# Designing a nanobody against an Agrobacterium DUF6916 domain-containing protein

Target sequence: MDIQRLSAEVFLPHIGADFSLLGDGDTVLMVKLADCRKYPRGTMPGTARTAFRLLFETAANQMPPRNDGIFTIQHETIGTVGPVHIGRVISDRADTAVLEIIFN

Starting nanobody, numbered sequentially along the chain: QVQLVESGGGSVQAGGSLRLSCVASGDTSSINLMGWFRQAPGKEREGVAALITGTRTTYYADSVKGRFTVSLDNAKNTVYLQMNSLKPEDTALYYCAAVLAKYVTGIFRTPWNYWGQGTQVTVSA

Folding the sequences together gives this model.
């Protein structure tokens, strides 16, 4: 799917759903979509798309040694999205790892 | 604990079809990968087909692409392997296997933790 044509509406129905993050070396990290938030005031001028953010969660003790970088996102009905940059962000729960993607 | 039980093996002539089933029991909600391996006499065990349970993403060995299909029935905790256009070189003991880890380093190269007993597939010329 073309990253430039993605919108928050693609992901909003799938909060709580299972996703996979495909990384280098045929690695796969299995995650759940925890949040999808729009940022209308953060939308870049001249774009047709409202900026939005995805947060994915997985168990902290299941995280790979490299926990940020370029990944391809997979979901059963959405299909394949990416490659995109994903970064780990601070979680307020010690047993949970949180990964963030921003679409501008 | 997870237990895996295969069925559906048998003998067929080349060009025929078989459907293997694998029923999972125990802590099935923790399974993140299910798949099929095979081992012919005198050869190493090799990956055949696999499926990520949450996303239904499928993976196949090159030798079976277009002929074999892996699928999952979540309600029955059952993974299937539909084998079409069978060849004598598909003759092997076929194993169902499962992974509980959420991070894997190659679908068929990662350690697979749970294994079934195997079901024999024999394809005659």
């Amino acid at each position: 799917m073309d990253i430039q044509r993605l919108s928050a509406e693609v992901f909003l129905p799938h909060i709580g759903a299972d996703f996979s993050l495909l990384g280098d070396g045929d690695t796969v990290l299995m995650v759940k979509l925890a949040d999808c938030r729009k940022y209308p005031r953060g939308t870049m001028p001249g774009t047709a798309r409202t900026a939005f953010r995805l947060l994915f969660e997985t168990a902290a003790n299941q995280m790979p040694p490299r926990n940020d970088g370029i990944f391809t996102i997979q979901h059963e009905t959405i299909g394949t999205v990416g490659p995109v940059h994903i970064g780990r962000v601070i979680s307020d729960r010690a047993d949970t790892a949180v990964l963030e993607i921003i679409f501008n | 604990q997870v237990q895996l039980v295969e069925s559906g093996g048998g003998s067929v002539q080349a060009g025929g079809s078989l459907r293997l089933s694998c029923v999972a029991s125990g802590d099935t909600s923790s399974i993140n990968l299910m798949g099929w391996f095979r081992q012919a006499p005198g050869k190493e065990r090799e990956g055949v087909a696999a499926l990520i349970t949450g996303t239904r993403t499928t993976y196949y060995a090159d030798s079976v692409k277009g002929r074999f299909t892996v699928s999952l029935d979540n309600a029955k905790n059952t993974v299937y392997l539909q084998m079409n256009s069978l060849k004598p070189e598909d003759t092997a003991l076929y194993y169902c296997a499962a992974v509980l880890a959420k991070y894997v380093t190659g679908i068929f190269r990662t350690p697979w933790n749970y294994w079934g007993q195997g079901t024999q597939v024999t394809v005659s010329a």

All structures and binding changes here are computer predictions, not laboratory measurements.

## Variant 1

In the binder's CDR3, Tyr103 rests against the target's Thr27, Leu29 and Pro64, while Ile107 grazes target Val28. What follows from swapping Tyr103 to Phe and Ile107 to Leu?

Prediction: Binding is much weaker than for the starting design, which remains the baseline. Phe103 keeps the tyrosine's partners and adds target Val28, while Leu107 brushes target Asp26 and Val28. These contacts do not explain the drop.

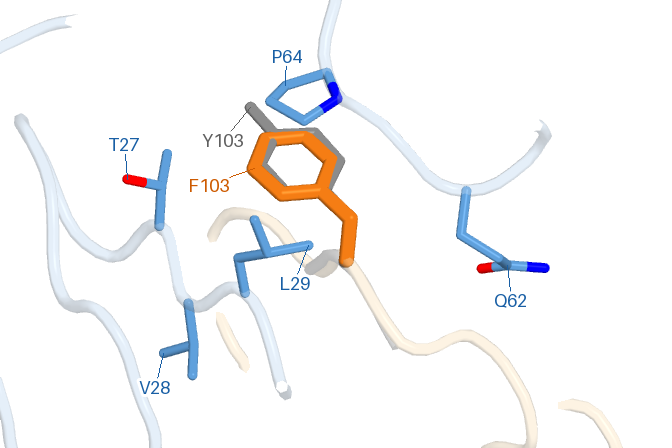
Tyr103 to Phe near target Thr27, Leu29 and Pro64, with the old side chain gray, the new one orange and target residues blue. Here and below, any dashes link polar atoms that lie close in one sampled model; the description keeps to bonds found in a majority of the models.

## Variant 2

CDR3's Ala101 lightly touches target Met30 and Gln62. Lys102 hydrogen-bonds to both through its backbone and leans on Gln62. How do Ala101 to Ser and Lys102 to Thr fare?

Prediction: The pair is expected to hurt and is dropped. Ser101 stays peripheral, and Thr102 adds a hydrogen bond to target Gln62, but binder Asn32 loses target Met30. The new bond may not repay that lost packing.

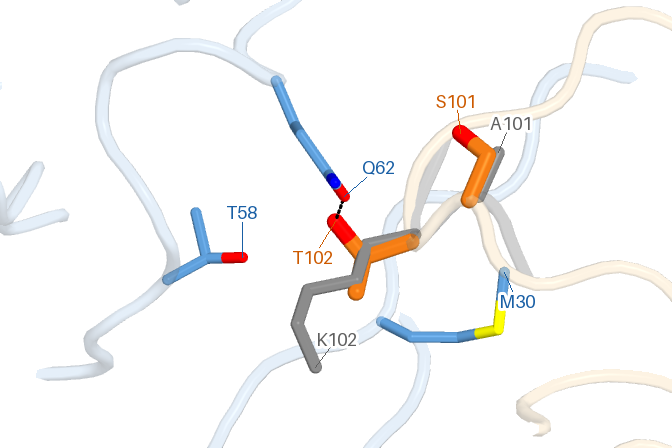
Lys102 to Thr and Ala101 to Ser beside target Met30, Thr58 and Gln62.

## Variant 3

Asn32 in CDR1 lies against target Met30, and Tyr103 covers target Thr27, Leu29 and Pro64. What about Asn32 to Lys with Tyr103 to Phe?

Prediction: This variant is far less likely to bind, by the model, and is set aside. It has no reliable placement on the target. A long, charged lysine may suit the greasy methionine poorly, though Phe103 is also suspect after variant 1.

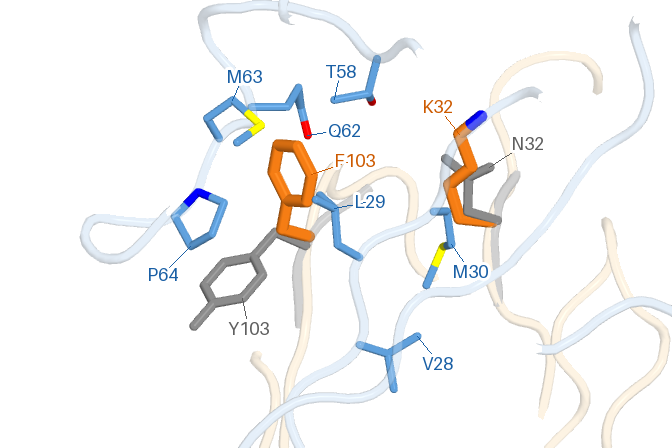
Tyr103 to Phe and Asn32 to Lys, overlaid on the baseline pose near target Leu29, Met30 and Pro64.

## Variant 4

Tyr59 in CDR2 skims target Leu22, Val28 and Gln74, while Lys102 bonds to target Met30 and Gln62. What do Tyr59 to Val and Lys102 to Ile do?

Prediction: Binding is much weaker, so the baseline stands. No convincing complex emerges. Isoleucine, like threonine, branches next to the backbone and might crowd position 102, but the lost ring at 59 could matter too.

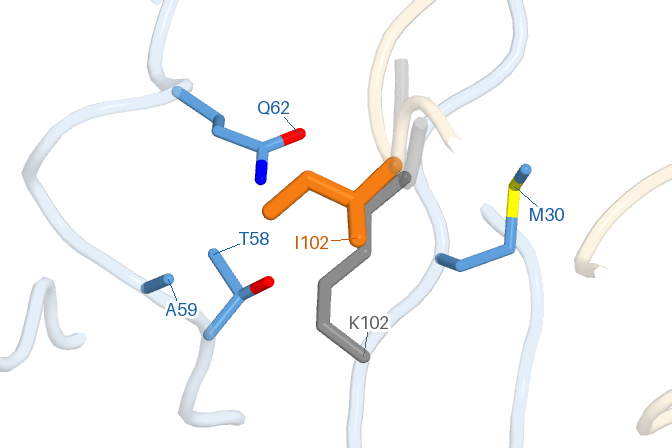
Lys102 to Ile near target Met30, Ala59 and Gln62.

## Variant 5

CDR1's Leu33 has no consistent target partner, and CDR2's Thr57 only just reaches target Gln74. What comes of Leu33 to Val and Thr57 to Phe?

Prediction: The swaps are expected to help, and both enter the baseline. Val33 now meets target Met30, and Phe57 lies against target Gln74. Each plausibly fills loosely occupied space along the target's strands, though their contributions cannot be separated.

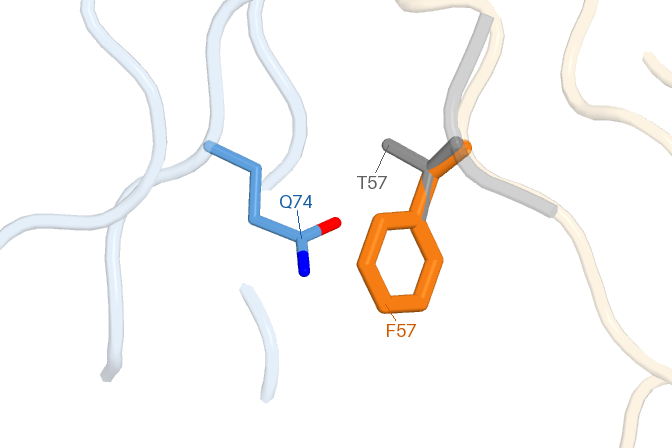
Thr57 to Phe beside target Gln74.

## Variant 6

Asn32 touches target Met30, and CDR2's Thr55 sits against target Phe19. How does the model judge Asn32 to Tyr with Thr55 to Lys?

Prediction: Binding becomes far less likely, and neither swap is kept. The nanobody cannot be placed with confidence. Both replacements are much larger than the originals, so crowding at either site is possible.

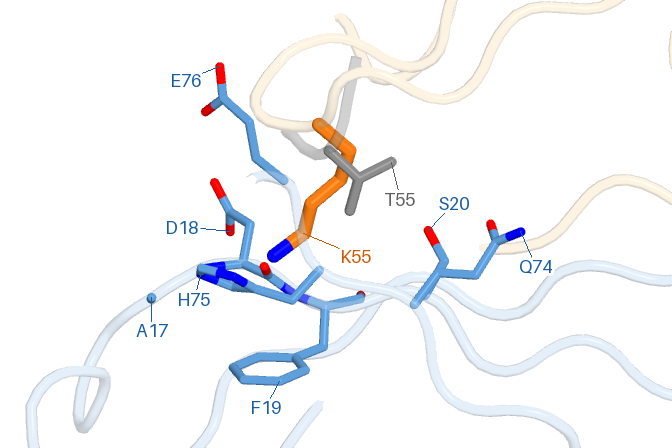
Thr55 to Lys, overlaid on the baseline pose near target Asp18, Phe19, Ser20 and Gln74.

## Variant 7

Binder Asn32 and Val33 both press on target Met30. What happens with Asn32 to Ala and Val33 to Ser?

Prediction: The model expects this to hurt badly, leaving the baseline unchanged. Both new residues only graze target Met30, which gains contact with binder Lys102 but loses binder Val104. The smaller side chains probably leave the methionine poorly covered.

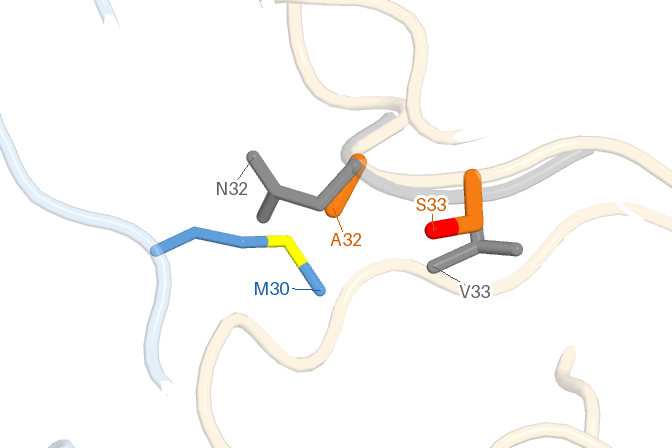
Asn32 to Ala and Val33 to Ser beside target Met30.

## Variant 8

In CDR2, Arg56 lies against target Glu76 and Phe57 against target Gln74. What is the effect of Arg56 to Asp and Phe57 to His?

Prediction: Binding is about the same, and the baseline is retained. Asp56 puts a negative charge near negative Glu76, while His57 touches both Gln74 and target Leu22. Binder Ile52 gains target Val28, and binder Thr55 gains target Asp18 and a hydrogen bond to Ser20. CDR3, however, loses contacts with target Asp26, Thr27 and Met30. Gains and losses may cancel.

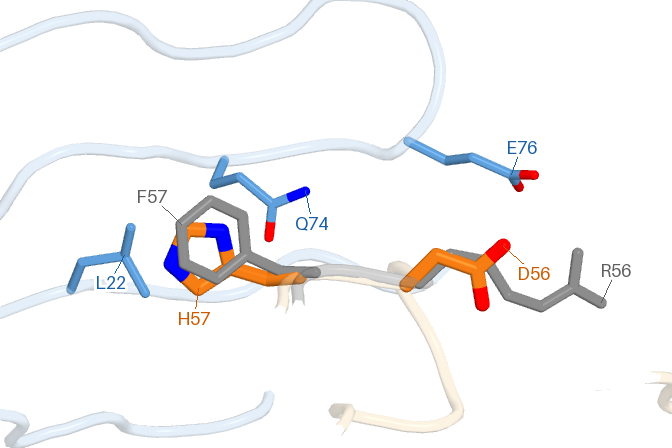
Phe57 to His and Arg56 to Asp near target Leu22, Gln74 and Glu76.

## Variant 9

Phe57 rests on target Gln74, while Lys102 bonds to target Met30 and Gln62. Where do Phe57 to Tyr and Lys102 to Leu lead?

Prediction: Binding is stronger, and both swaps join Val33 in the baseline. Tyr57 spans target Leu22 and Gln74. Leu102 preserves the backbone bonds and the packing against Gln62 without carrying a charge. Binder Ile52 and Thr55 gain the same contacts as in variant 8, while binder Val104 and Thr105 loosen from target Met30 and Thr27. A snugger CDR2 may contribute, but neither swap can be credited alone.

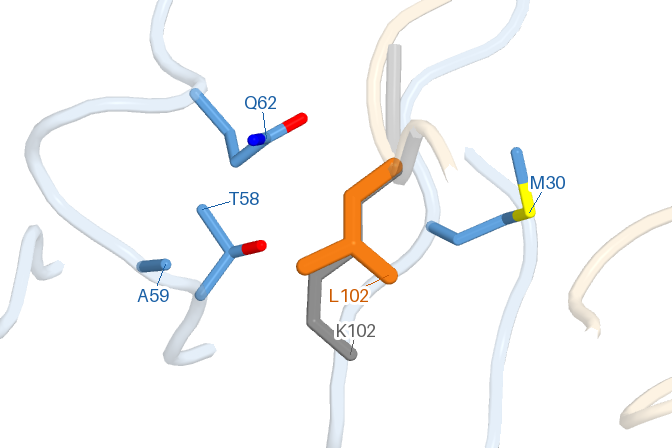
Lys102 to Leu near target Met30, Ala59 and Gln62.

## Variant 10

Tyr57 covers target Leu22 and Gln74, and Ala101 brushes target Met30 and Gln62. What results from Tyr57 to Phe and Ala101 to Ile?

Prediction: Binding is far less likely, by the model, so both are discarded. The complex has no dependable arrangement. Since Phe57 served in an earlier baseline, the bulk of Ile101 is the likelier cause.

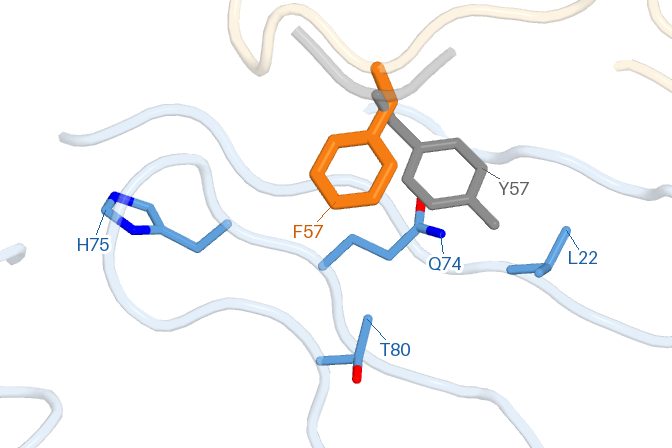
Tyr57 to Phe near target Leu22 and Gln74.

## Variant 11

Tyr103 contacts target Thr27, Leu29 and Pro64, while its CDR3 neighbor Thr105 skims target Gly25, Asp26 and Thr27. How do Tyr103 to Pro and Thr105 to Leu perform?

Prediction: They are expected to hurt greatly, and the baseline holds. No trustworthy pose is found. Proline removes the aromatic ring and may distort the stretch of CDR3 that pairs with the target's strand, while Leu105's role is unclear.

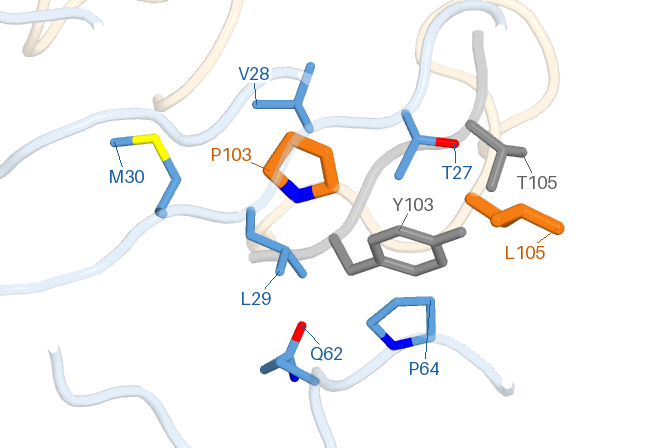
Tyr103 to Pro and Thr105 to Leu near target Thr27, Leu29 and Pro64.

## Variant 12

In the current baseline, Thr55 nestles against target Asp18, Phe19 and Ser20 and hydrogen-bonds to Ser20 and Gln74. Arg56 touches target Glu76. What about Thr55 to Leu with Arg56 to His?

Prediction: Binding is much weaker, and the variant is dropped. Its position on the target is uncertain. Leucine cannot make threonine's side-chain hydrogen bonds, and position 56 accepted a drastic change in variant 8, so suspicion falls mainly on Leu55.

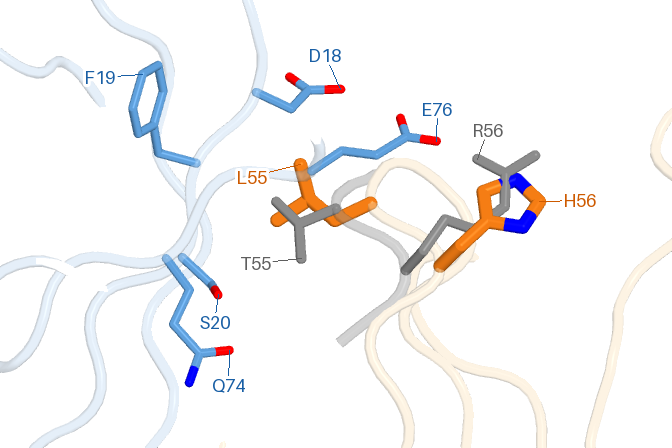
Thr55 to Leu and Arg56 to His near target Ser20, Gln74 and Glu76.

## Variant 13

Tyr59 now leans on target Asp26, while Leu102 bonds to target Met30 and Gln62 and rests against the latter. What do Tyr59 to His and Leu102 to Gly bring?

Prediction: The model makes binding less likely, so neither is carried forward. His59 has no steady partner, and Gly102 keeps only the backbone bonds. Binder Tyr103 shifts from target Thr27 toward Gln62 and Met63, and binder Arg109 loses its hydrogen bond to target Gly25. Reduced packing at either swapped site could be responsible.

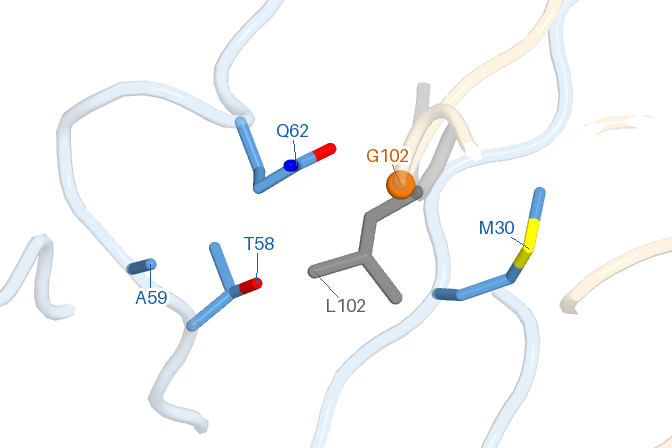
Leu102 to Gly near target Met30, Ala59 and Gln62.

## Variant 14

Thr55 hydrogen-bonds to target Ser20 and Gln74, and Tyr59 touches target Asp26. How does binding respond to Thr55 to Val and Tyr59 to Ser?

Prediction: It is expected to be far weaker, and the baseline stays. The model settles on no clear complex. Valine has threonine's shape without its hydroxyl, which hints that the hydrogen bonds matter, although Ser59 also gives up a ring.

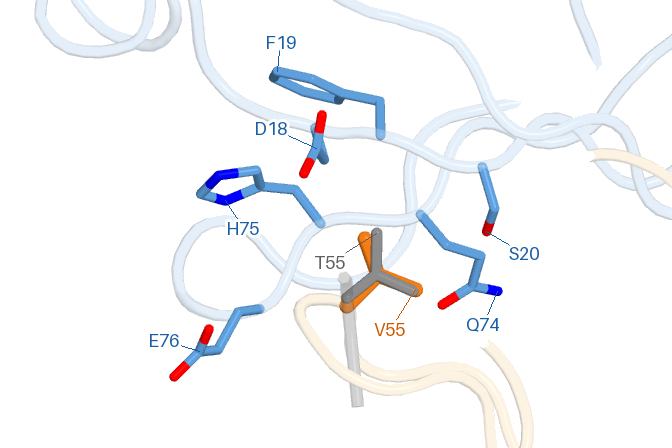
Thr55 to Val near target Phe19, Ser20 and Gln74.

## Variant 15

Tyr57 lies across target Leu22 and Gln74, and Leu102 engages target Met30 and Gln62. What follows from Tyr57 to Thr with Leu102 to Gly?

Prediction: This pairing is expected to hurt severely and is not kept. Thr57 hardly reaches Gln74, and Gly102 holds only Met30. Binder Thr55 loses its bonds to Gln74, and binder Tyr59 leaves target Asp26, which forms a salt bridge with binder Arg109. The drop exceeds that of variant 13, also carrying Gly102, suggesting that a ring at 57 helps seat CDR2.

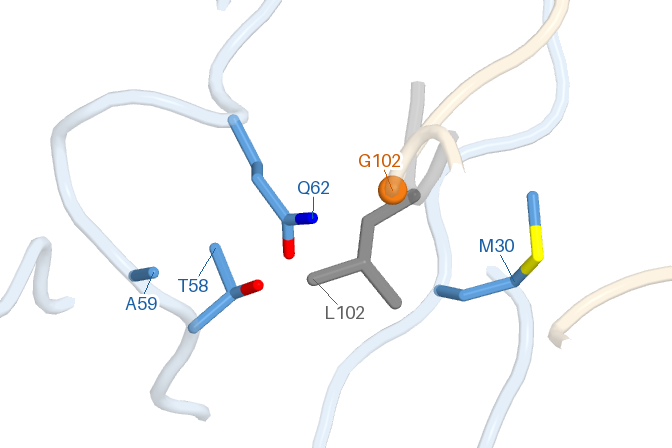
Leu102 to Gly beside target Met30, Thr58 and Gln62.

## Variant 16

Tyr57 meets target Leu22 and Gln74, while Tyr103 meets target Thr27, Leu29 and Pro64. What happens with Tyr57 to His and Tyr103 to Arg?

Prediction: Binding is much less likely, by the model, and both tyrosines stay. His57 hydrogen-bonds to Gln74 but loses Leu22. Arg103 keeps the old partners and adds bonds to target Gln62. Other polar contacts form in CDR3, yet binder Ile52 and Thr55 lose some of their hold. His57 was tolerated in variant 8, so a charged arginine beside nonpolar Leu29 and Pro64 may be the larger problem.

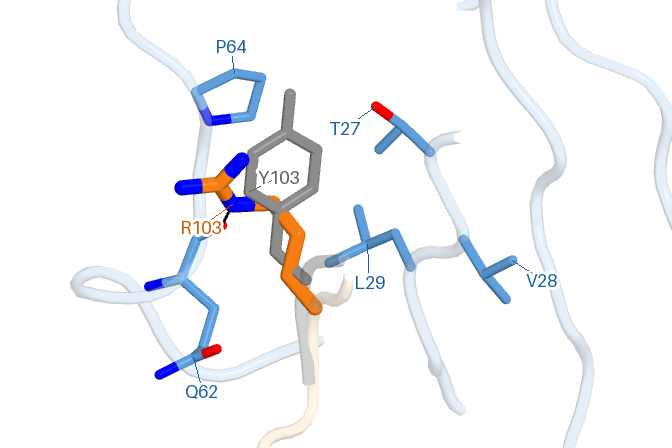
Tyr103 to Arg near target Thr27, Leu29, Gln62 and Pro64.

## Variant 17

Thr55 sits by target Asp18, Phe19, Ser20 and Gln74, and Tyr103 by target Thr27, Leu29 and Pro64. How do Thr55 to Glu and Tyr103 to Met fare?

Prediction: Binding is far weaker, with no change of baseline. The binder finds no credible pose. Glutamate may be too long and be repelled by target Asp18, while flexible methionine may not replace tyrosine's flat ring.

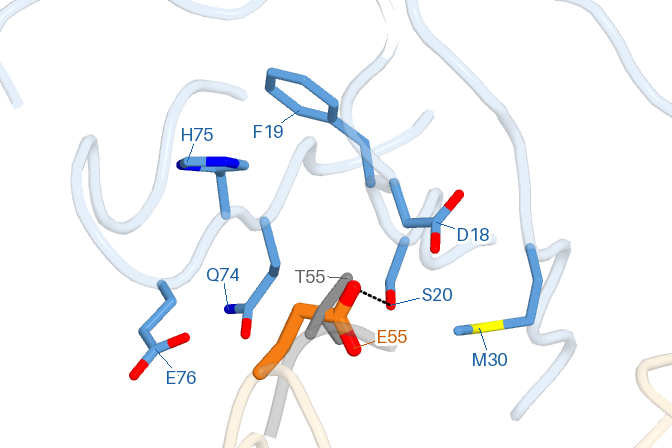
Thr55 to Glu near target Asp18, Ser20, Gln74 and Glu76.

## Variant 18

Thr55 bonds to target Ser20 and Gln74, while Tyr59 rests on target Asp26. What comes of Thr55 to Leu and Tyr59 to Thr?

Prediction: The swaps are expected to hurt a great deal and are dropped. The docking is unresolved, as in variant 12, which shares Leu55. Losing threonine's small, polar side chain at 55 is a plausible common cause, though Thr59 may contribute.

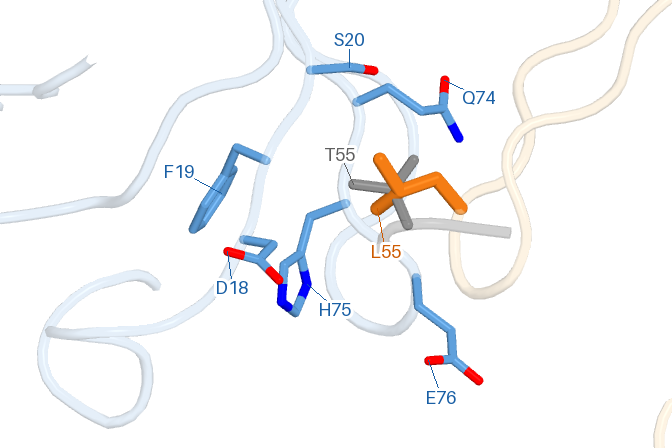
Thr55 to Leu near target Asp18, Ser20 and Gln74.

## What the predictions favor

The best design is variant 9, which differs from the start by Leu33 to Val, Thr57 to Tyr and Lys102 to Leu. Its modelled interface is confident, and its predicted binding is much stronger than the starting nanobody's.

Final sequence: QVQLVESGGGSVQAGGSLRLSCVASGDTSSINVMGWFRQAPGKEREGVAALITGTRYTYYADSVKGRFTVSLDNAKNTVYLQMNSLKPEDTALYYCAAVLALYVTGIFRTPWNYWGQGTQVTVSA

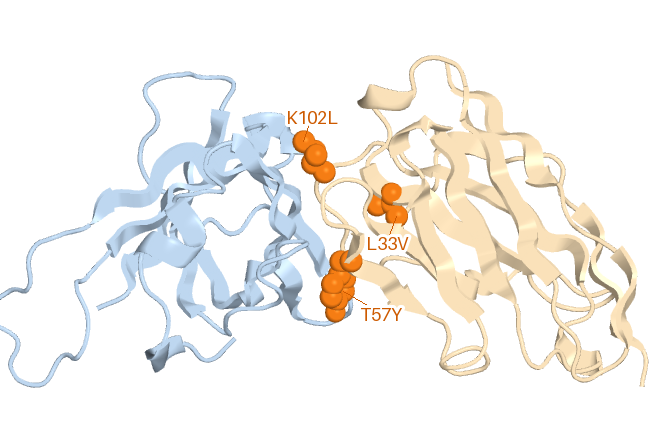
The final complex, with the target pale blue, the binder pale orange and side chains that differ from the start as orange spheres.

Swaps always came in pairs, so preferences at single positions are inferences.

In CDR3, the predictions favor backbone pairing of binder residues 102 and 104 with target Met30 and Val28. Leucine suits 102, where it meets target Gln62, and tyrosine suits 103, over target Thr27, Leu29 and Pro64. Target Met30 appears to want close cover from binder Asn32, Val33 and Ile52.

In CDR2, they favor a small, hydroxyl-bearing threonine at 55, bonding to target Ser20 and Gln74. A ring at 57, preferably tyrosine, spans target Leu22 and Gln74, and Tyr59 rests against target Asp26. Position 56 seems more forgiving.

The predictions argue against replacing binder Asn32, Thr55, Tyr59 or Tyr103, adding bulk at 101, or putting glycine, threonine or isoleucine at 102. Extra hydrogen bonds are also unlikely to help if they come at the cost of this close packing.